A valine in a loop of the target, an Endonuclease III homolog, lay at the heart of this site, with a lysine and an aspartate just before it and a largely nonpolar stretch just after. The binder was a helical minibinder of 74 residues. Every structure here was predicted, and every outcome was inferred from those models rather than measured.

Target sequence: MGSASGEEREGPLGLYLEIKMQRKDIVSPVDTMGCSITPSCRTEEERRFHILVSLLLSSQTKDEVTYEAMARLRKLLPESAATDGEARGGLTIERVANSDVKHINECIKKVGFHNRKAANLKKIAEILREKGLPREMKDLISLPGIGNKMALLYMSHACNRTVGISVDTHVHRISNRIGLVRTRDVESTRRELERVVPRKEWKTINNILVGFGQTICVAKRPRCEECCIRGRCPSSLF

Starting binder sequence: MEGLTPDERALFERLLSKFANQRGFMELLLRAPPAFYEGFDLAVAKLAARHGFSPEETARLQRIARKMMEAARQ

Predicted starting complex, target first:
Amino acid sequence: MGSASGEEREGPLGLYLEIKMQRKDIVSPVDTMGCSITPSCRTEEERRFHILVSLLLSSQTKDEVTYEAMARLRKLLPESAATDGEARGGLTIERVANSDVKHINECIKKVGFHNRKAANLKKIAEILREKGLPREMKDLISLPGIGNKMALLYMSHACNRTVGISVDTHVHRISNRIGLVRTRDVESTRRELERVVPRKEWKTINNILVGFGQTICVAKRPRCEECCIRGRCPSSLF
Amino acid sequence: MEGLTPDERALFERLLSKFANQRGFMELLLRAPPAFYEGFDLAVAKLAARHGFSPEETARLQRIARKMMEAARQ
């Protein structure tokens, strides 16, 4: 193929790279309340489990509701057997596995599908108490309520292993709007993005496009007047 | 920005001038319940570091943001 720098800036990948630059100066809900924000964690196991639970709760649920539910779980679930009586704020596999599912459910009652998610969370914690935290996609997907999108995010954020591009409605919408793909569903979008996006961009593209989609390139009446590519975007309303 | 000293206001306005979407950030900040404060501390630190604010200025900005979030809850 031709020169990467010149053609990159003129094509759909170039539009994405401009969004990436503007995104650095945007603070969005995903930046303050996203699954990678793990308050009160003392150990790597606690951090990874916190990420997994946050992802489980996040489906069809606003970031702020998920974040508040995580705070309630850390505050209100009974502590594990004491290891010197010092309270630690971290959410642990043991605390969840030992909690009554009704108590878990009360903590997350504002979360979408909270009854099923509470049951799944309890079952996940029981599995992980025996088997430990998953290290591979197949082990993640085998957990109740954990699909491909969540597993990709867990691998990236908890394990620092980006094995694919996680695609939600924001990533799907914006990728199509800027012409990076031409697809009708999230799975096709994932496959096509993995084909056309350089591997070095895979780790960050979900976060970039989610945050951009929450603030500027929103679903209804996007704020194209504030968008850095408003003059070149094929979907611009500007 | 009521309740801020002139120095605090000036520092916060310098940070705010760096945002690509100032209105969206202010809306998010002023609606934040206490559960969100740690996330905002991280977001402020990241933006401040990107734009060359010192560690001392960053710590002051984090305190200013918390002051504003507390005042908005009141």
């Amino acid at each position: 193929m031709g020169s990467a720098s010149g053609e990159e800036r003129e094509g759909p990948l170039g539009l994405y790279l401009e969004i990436k630059m503007q995104r650095k100066d945007i603070v969005s809900p995903v930046d303050t309340m996203g699954c990678s924000i793990t308050p009160s964690c003392r150990t790597e196991e606690e951090r990874r489990f916190h990420i997994l639970v946050s992802l489980l709760l996040s489906s069809q649920t606003k970031d702020e509701v998920t974040y508040e539910a995580m705070a309630r779980l850390r505050k209100l679930l009974p502590e594990s057997a004491a290891t010197d009586g010092e309270a630690r704020g971290g959410l642990t596999i043991e605390r969840v596995a030992n909690s009554d599912v009704k108590h878990i459910n009360e903590c997350i009652k504002k979360v979408g599908f909270h009854n099923r998610k509470a049951a799944n969370l309890k079952k996940i914690a029981e599995i992980l108490r025996e088997k430990g935290l998953p290290r591979e996609m197949k082990d993640l997907i085998s957990l109740p309520g954990i699909g491909n999108k969540m597993a990709l995010l867990y691998m990236s954020h908890a394990c620092n292993r980006t094995v694919g591009i996680s695609v939600d409605t924001h990533v799907h919408r914006i990728s199509n709007r800027i012409g990076l793909v031409r697809t009708r569903d999230v799975e096709s979008t994932r496959r096509e993005l993995e084909r056309v996006v350089p591997r070095k961009e895979w780790k960050t593209i979900n976060n970039i496009l989610v945050g951009f989609g929450q603030t500027i390139c929103v679903a209804k009446r996007p704020r194209c007047e504030e968008c850095c590519i408003r003059g070149r975007c094929p979907s611009s309303l500007f | 920005m009521e309740g801020l000293t002139p120095d605090e206001r000036a520092l916060f306005e310098r940070l705010l001038s760096k945002f690509a979407n100032q209105r969206g950030f202010m809306e998010l900040l002023l609606r934040a319940p206490p559960a969100f404060y740690e996330g905002f501390d991280l977001a402020v630190a990241k933006l401040a570091a990107r734009h060359g604010f010192s560690p001392e200025e960053t710590a002051r900005l984090q305190r200013i943001a918390r002051k504003m979030m507390e005042a908005a809850r009141q």

That valine, Val27, was covered by binder Phe19 from a loop, Phe25 from helix 2 and Ala43 from helix 3. Beside it, target Asp25 formed a backbone hydrogen bond with binder Ala20, a salt bridge with Arg50 and a hydrogen bond with His51. Binder Leu28 lay against target Ser28, Pro29 and Met33. Along helix 3, Phe40 rested on target Thr32, Leu42 on Ile37 and Glu38 on Pro39, while Phe36 sat among target Met33, Glu64, Tyr67 and Glu68. Each step was made from the best design so far, called the parent, and compared with it.

Step 1, Pro33Lys, improved predicted binding. The proline, in the binder loop leading into helix 3, had only grazed target Glu68. Lysine was long enough to lie against that glutamate and form a salt bridge with it, and a positive charge beside this acidic part of the target probably accounted for the gain. Lys33 was carried forward.

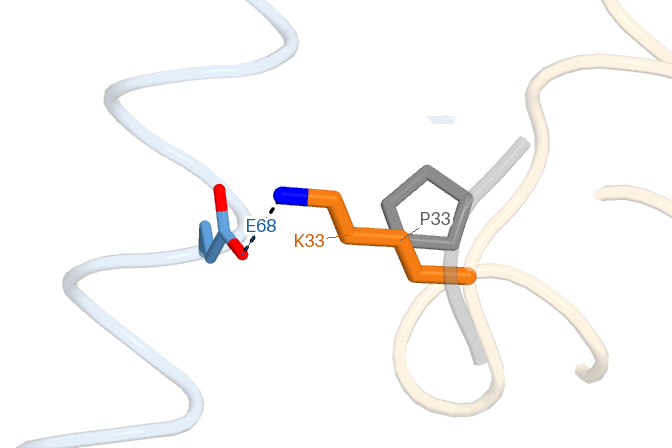
Pro33Lys beside target Glu68, with the old side chain in gray, the new one in orange and the target in blue. Here and below, any dashes link polar atoms that lie close in one sampled model; some don't hold up in repeat predictions, and the text doesn't count them.

In step 2, Phe19Arg lowered predicted affinity. The binder's loop phenylalanine had rested on target Val27, whereas arginine turned to Asp25 and formed a salt bridge there. Binder Arg23 came into contact with target Arg223, and the backbone hydrogen bond between binder Ala20 and Asp25 disappeared. The new charge pair apparently did not repay the loss of that bond and of the nonpolar cover on the valine, and the parent was kept.

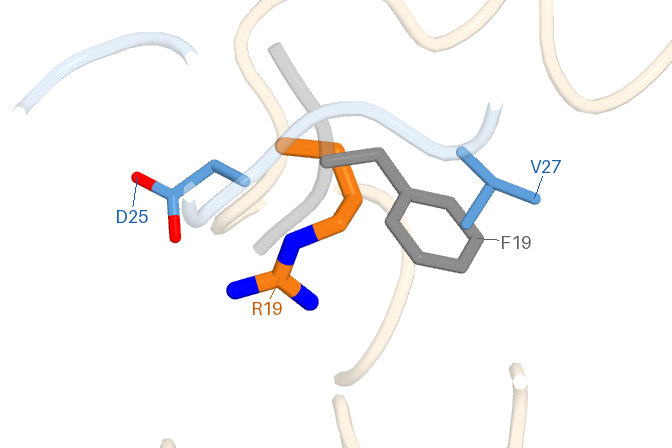
Phe19Arg, shown with target Asp25 and Val27.

Step 3 combined Phe40Met and Arg50Lys, and the design ranked far worse. In the parent, these helix 3 residues had separate jobs: Phe40 lay on target Thr32, and Arg50 paired with target Asp25 while leaning on the like-charged Lys24. The variant could not be placed reliably on the target, so there were no new contacts to compare. Both substitutions look conservative, but one gave up a rigid ring and the other a broad guanidinium group, and either or both could have been responsible.

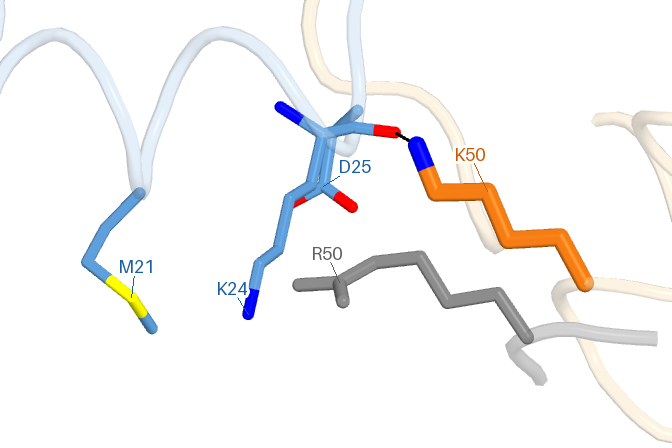
Arg50Lys, shown with target Met21, Lys24 and Asp25.

Phe19Tyr, in step 4, was predicted to impair binding. Tyrosine lay against target Val27 just as phenylalanine had, so the contacts did not explain the difference. One possibility is that the added hydroxyl was partly shielded from water without finding a partner. The parent kept its phenylalanine.

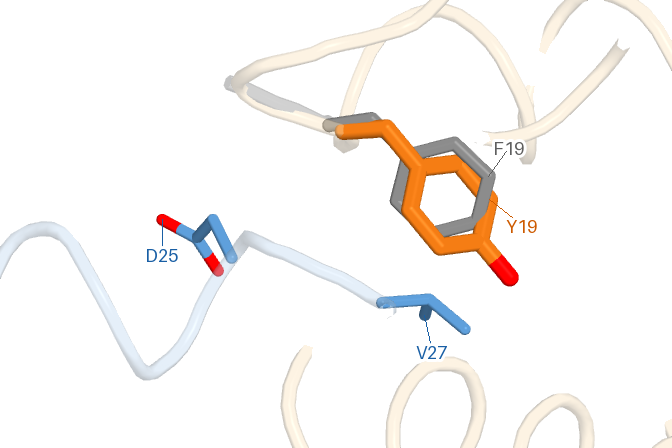
Phe19Tyr near target Asp25 and Val27.

With Lys33Met in step 5, predicted affinity decreased sharply. The binder's loop lysine had formed a salt bridge with target Glu68, which methionine, similar in length but uncharged, cannot do. No dependable model of the complex emerged. Loss of the charge was the likeliest cause, suggesting that reach alone was not enough at this position.

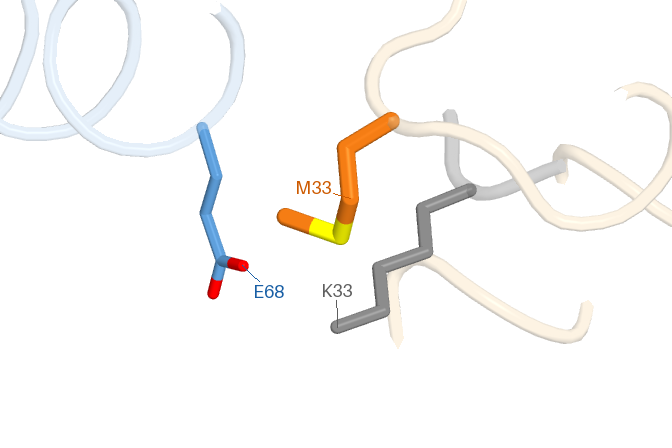
Lys33Met on the binder, next to target Glu68.

Step 6 paired Phe36His with His51Asn, and predicted binding was greatly reduced. Binder Phe36 had nestled against target Met33, Glu64 and Tyr67. Histidine kept Met33 and Tyr67 but traded Glu64 for Glu68, to which it made a hydrogen bond. Farther along helix 3, Asn51 only brushed target Asp25, where His51 had been hydrogen-bonded. A smaller, more polar ring and a lost bond were both plausible costs, and this step could not separate them.

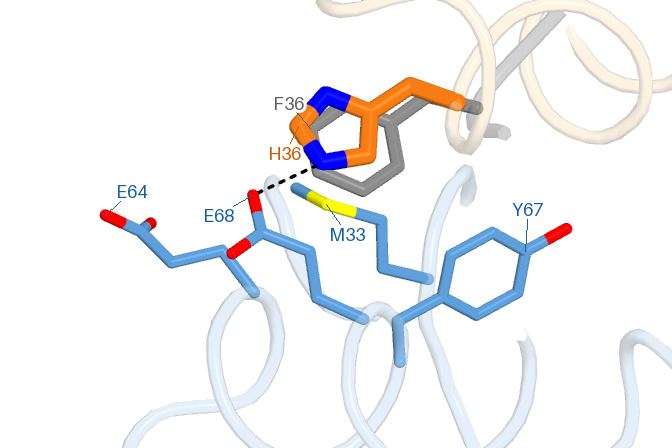
Phe36His among target Met33, Glu64, Tyr67 and Glu68.

Ala43Leu, the substitution in step 7, ranked far worse than the parent. The alanine's methyl group had pointed from helix 3 directly onto target Val27, and with leucine the binder found no convincing position on the target. Although leucine is a natural partner for valine, there was probably no room for it where the helix came so close.

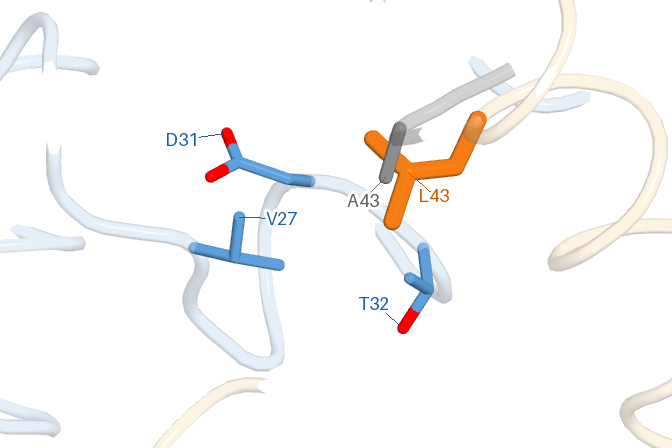
Ala43Leu, shown with target Val27, Asp31 and Thr32.

In step 8, Lys33Leu gave much lower predicted affinity. Leucine could not replace the lysine's salt bridge to target Glu68, and the modelled complex was too uncertain to yield contacts. Methionine had fared the same way, which supported a role for the charge. Yet the starting proline was also uncharged and had allowed an interface, so a large hydrophobic side chain in this loop may have carried a cost of its own.

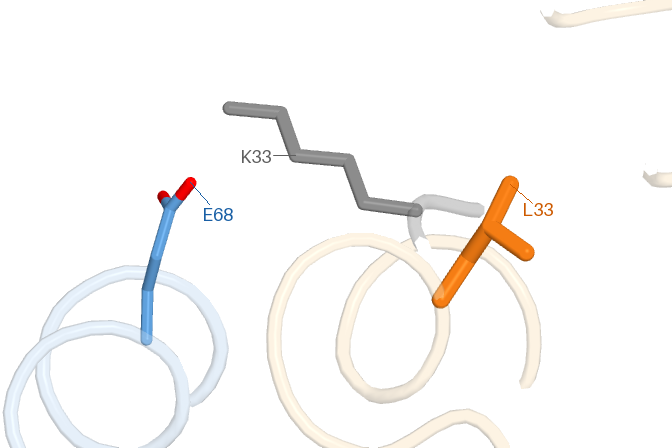
Lys33Leu beside target Glu68, with the variant laid onto the parent's pose.

Step 9 introduced Ala20Asn and Phe40Asn, which together reduced predicted binding. In the binder loop, Asn20 kept the backbone hydrogen bond to target Asp25 but lost the alanine's packing against it. On helix 3, Asn40 only skimmed target Thr32 and Tyr67, where phenylalanine had sat against Thr32. Binder Leu28 also came away from target Ser28 and Pro29, binder Arg50 neared the like-charged target Arg23, and binder His51 gained a hydrogen bond to the backbone of target Lys24. Looser packing probably outweighed that bond, though neither substitution could be blamed alone.

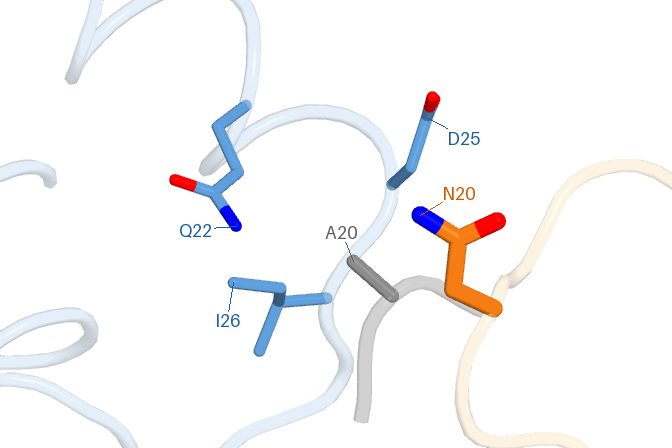
Ala20Asn alongside target Gln22, Asp25 and Ile26.

Phe36His and His51Tyr, made together in step 10, were predicted to impair binding severely. His36 touched target Met33 and Glu64 and again hydrogen-bonded to Glu68, but it lost the phenylalanine's contact with Tyr67. Tyr51 preserved the hydrogen bond to target Asp25. Since the drop was large both with that bond and, in step 6, without it, suspicion fell on the shared Phe36His, although it was never tested by itself.

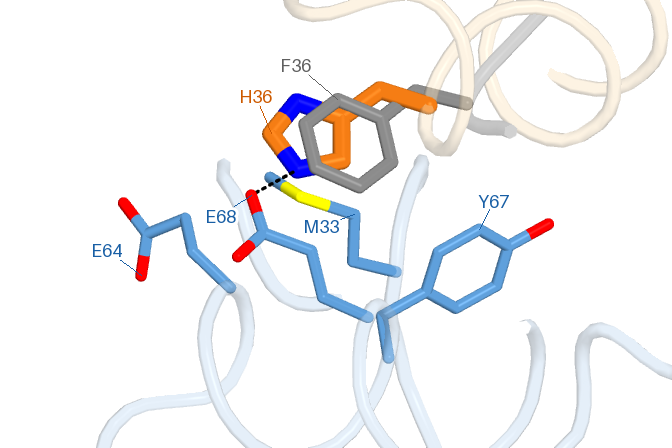
Phe36His, shown with target Met33, Glu64, Tyr67 and Glu68.

Step 11 combined Glu38Val and Leu42Ile, and predicted affinity increased. Binder Glu38 had rested on target Pro39, whereas valine made only light contact with Ile37, Pro39 and Tyr67. Ile42 lay on target Ile37 as leucine had. These contacts offered no clear reason for the gain. Removing a carboxylate from a mostly nonpolar patch may have helped, or isoleucine may have fitted more closely. Both helix 3 substitutions joined Lys33 in the parent.

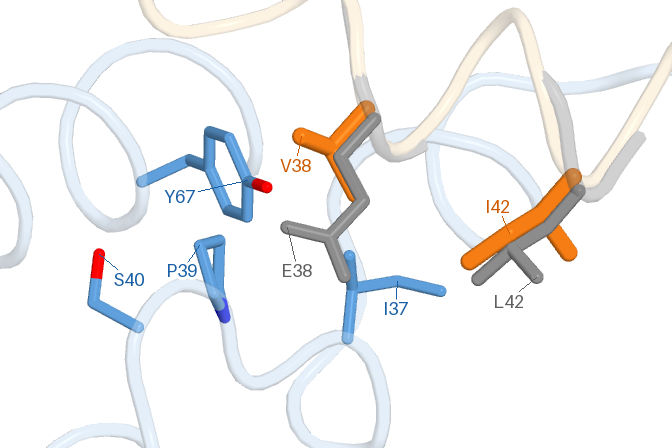
Glu38Val and Leu42Ile, shown with target Ile37, Pro39, Ser40 and Tyr67.

In step 12, the design carrying Asn21Arg and Phe36Gln ranked far worse. In the parent, the loop residue Asn21 lay against target Ile26 and hydrogen-bonded to the backbone of Val27. Arginine reached instead to target Thr215 and Ile216, forming a salt bridge with Glu226 close to the positive Arg223. Meanwhile Gln36 kept only target Met33, giving up Glu64, Tyr67 and Glu68. Each substitution gave up established contacts, so both may have contributed.

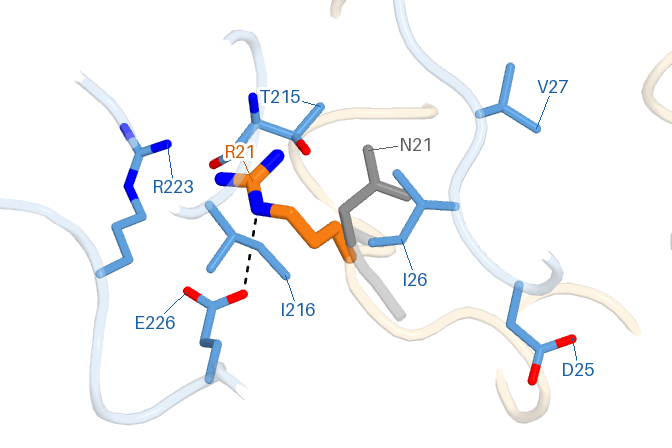
Asn21Arg, shown with target Asp25, Ile26, Val27, Thr215, Ile216, Arg223 and Glu226.

Phe19Lys followed in step 13, and predicted affinity was lower. Lysine left target Val27 and found no lasting partner. Binder Ala43 also lost the valine, and Ala20 lost both its packing and its backbone bond with target Asp25. New contacts appeared, from binder Asn21 to Asp25 and from binder Arg23 to target Arg223 and the Thr215 backbone, but evidently did not compensate. As with arginine, a charge at position 19 seemed to unsettle the loop around it.

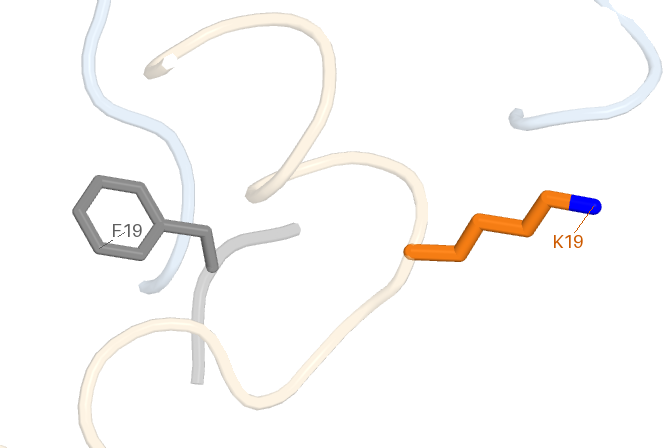
Phe19Lys, with the parent laid onto the variant's pose and no target residue near enough to be drawn.

Step 14, Phe19Met, was predicted to improve binding. Methionine lay against target Val27 as phenylalanine had, so the contacts alone did not show why. Its flexible, nonpolar chain may have settled around the branched valine more easily than a rigid ring, a reading that also fitted the poorer results with tyrosine, arginine and lysine. Met19 became part of the parent.

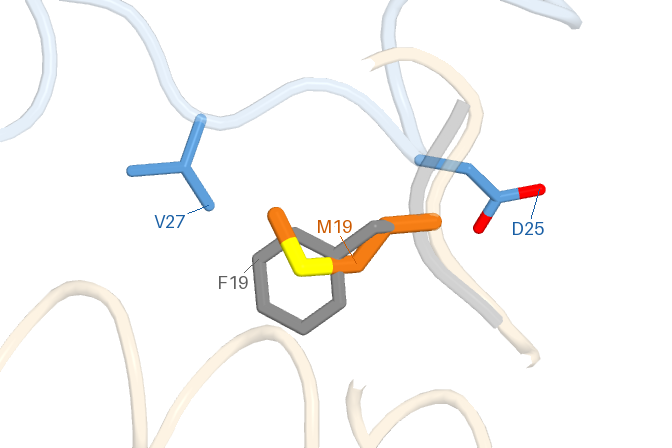
Phe19Met near target Asp25 and Val27.

Met19Arg and Gly39Phe came together in step 15, and predicted affinity fell steeply. Binder Met19 had covered target Val27, while Gly39 on helix 3 had been just within reach of target Asp31, Thr32, Ile37 and Tyr67. The variant gave no trustworthy arrangement of the two proteins. A phenyl ring may not have fitted into the space above the glycine, but arginine at position 19 had already proved unfavorable, so the effect of Gly39Phe remained unknown.

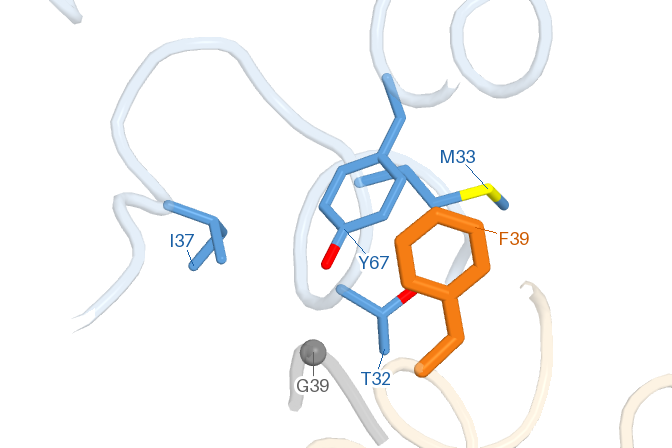
Gly39Phe among target Thr32, Met33, Ile37 and Tyr67.

Step 16 made Met19Arg alone, and predicted binding was greatly reduced. Arginine left target Val27 for Asp25, this time without a salt bridge. Binder Ala20 and Asn21 lost their hydrogen bonds to the backbone of Asp25 and Val27, while binder Arg23 gained contact with target Arg223 and a bond to the Thr215 backbone. This substitution was therefore enough for a large loss without Gly39Phe. The nonpolar contact at position 19 probably held the two loops in register for hydrogen bonding.

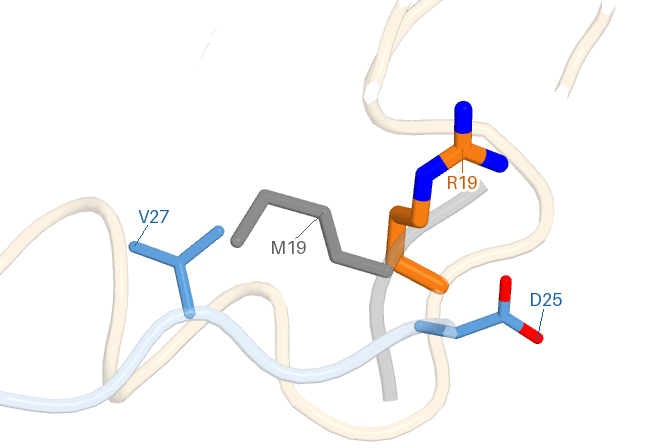
Met19Arg, shown with target Asp25 and Val27.

In step 17, Phe40Arg left predicted affinity much lower. The ring had rested on target Thr32, and arginine made no persistent contact in its place. The effects spread beyond that position: binder Asn21 lost target Ile26 and its bond to the Val27 backbone, and binder Arg50 lost its salt bridge with Asp25. Binder Met19 picked up target Ile26 and Leu28 picked up Val27, which suggested that the binder had shifted once the ring no longer seated helix 3.

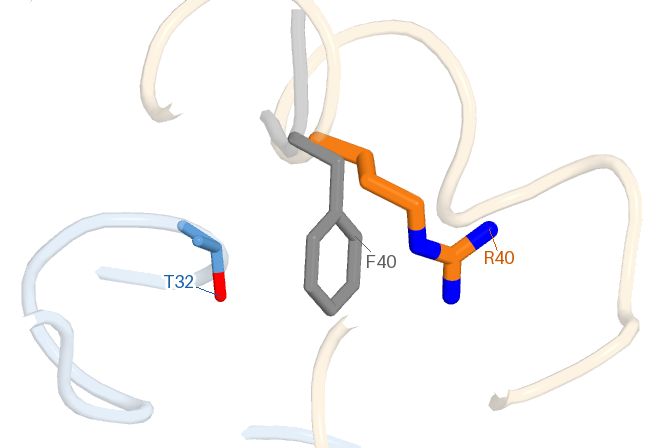
Phe40Arg beside target Thr32.

With Ala35Gly in step 18, predicted binding was essentially unchanged. The alanine, early in helix 3, had made glancing contact with target Tyr67 and Ala71, and glycine kept only the touch on Tyr67. The methyl group seemed to contribute little at this edge of the interface, and the parent retained Ala35.

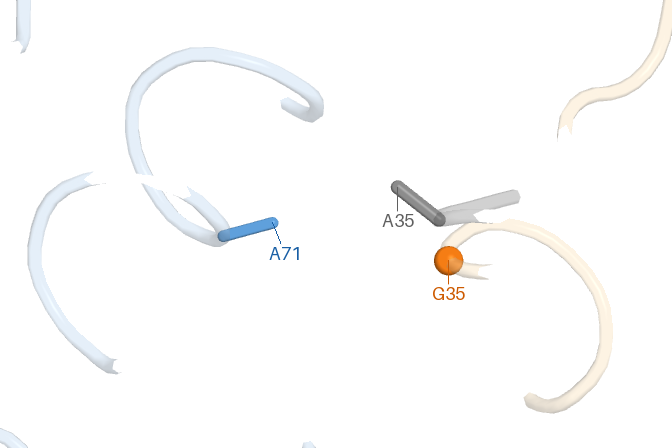
Ala35Gly near target Ala71.

The best design overall was the one made in step 14, carrying Phe19Met, Pro33Lys, Glu38Val and Leu42Ile. It ranked far better than the starting binder, and its interface was predicted with confidence. In that model, binder Val38 rested on target Pro39, and binder Arg31 formed a salt bridge with target Glu64 alongside the one between Lys33 and Glu68.

Final binder sequence: MEGLTPDERALFERLLSKMANQRGFMELLLRAKPAFYVGFDIAVAKLAARHGFSPEETARLQRIARKMMEAARQ

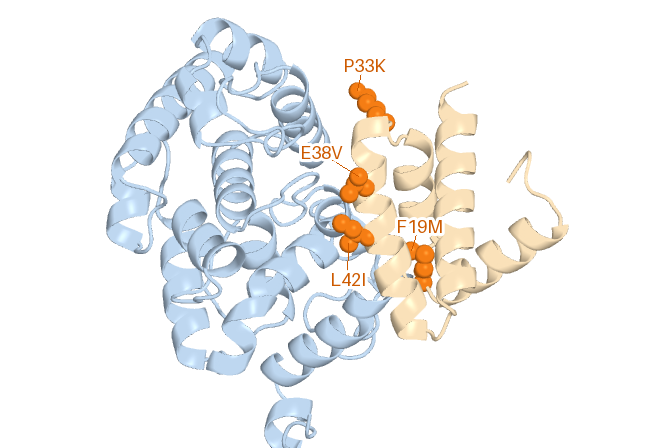
The whole final complex, with the target in pale blue, the binder in pale orange and the side chains that differ from the start as orange spheres.

Taken together, the predictions favored a binder that enclosed target Val27 in nonpolar side chains of the right size: methionine in preference to phenylalanine at position 19, a small alanine at 43, and Phe25, which was never varied. Around that core, the favored designs kept hydrogen bonds from binder Ala20 and Asn21 to the target backbone, with binder Arg50 and His51 engaging Asp25. Along helix 3, they kept phenylalanine at 36 against target Met33 and Tyr67, and at 40 against Thr32, although position 36 was only ever changed alongside another. Valine at 38 and isoleucine at 42 were favored as a pair over target Pro39 and Ile37, and target Glu68 was best met by a lysine at 33.

The predictions disfavored a charged residue or tyrosine at binder position 19, methionine or leucine at 33, arginine at 40, the bulk of leucine at 43 and, less certainly, polar residues at 36. A new salt bridge or hydrogen bond accompanied better predicted binding only when the surrounding nonpolar packing and backbone bonds were largely preserved.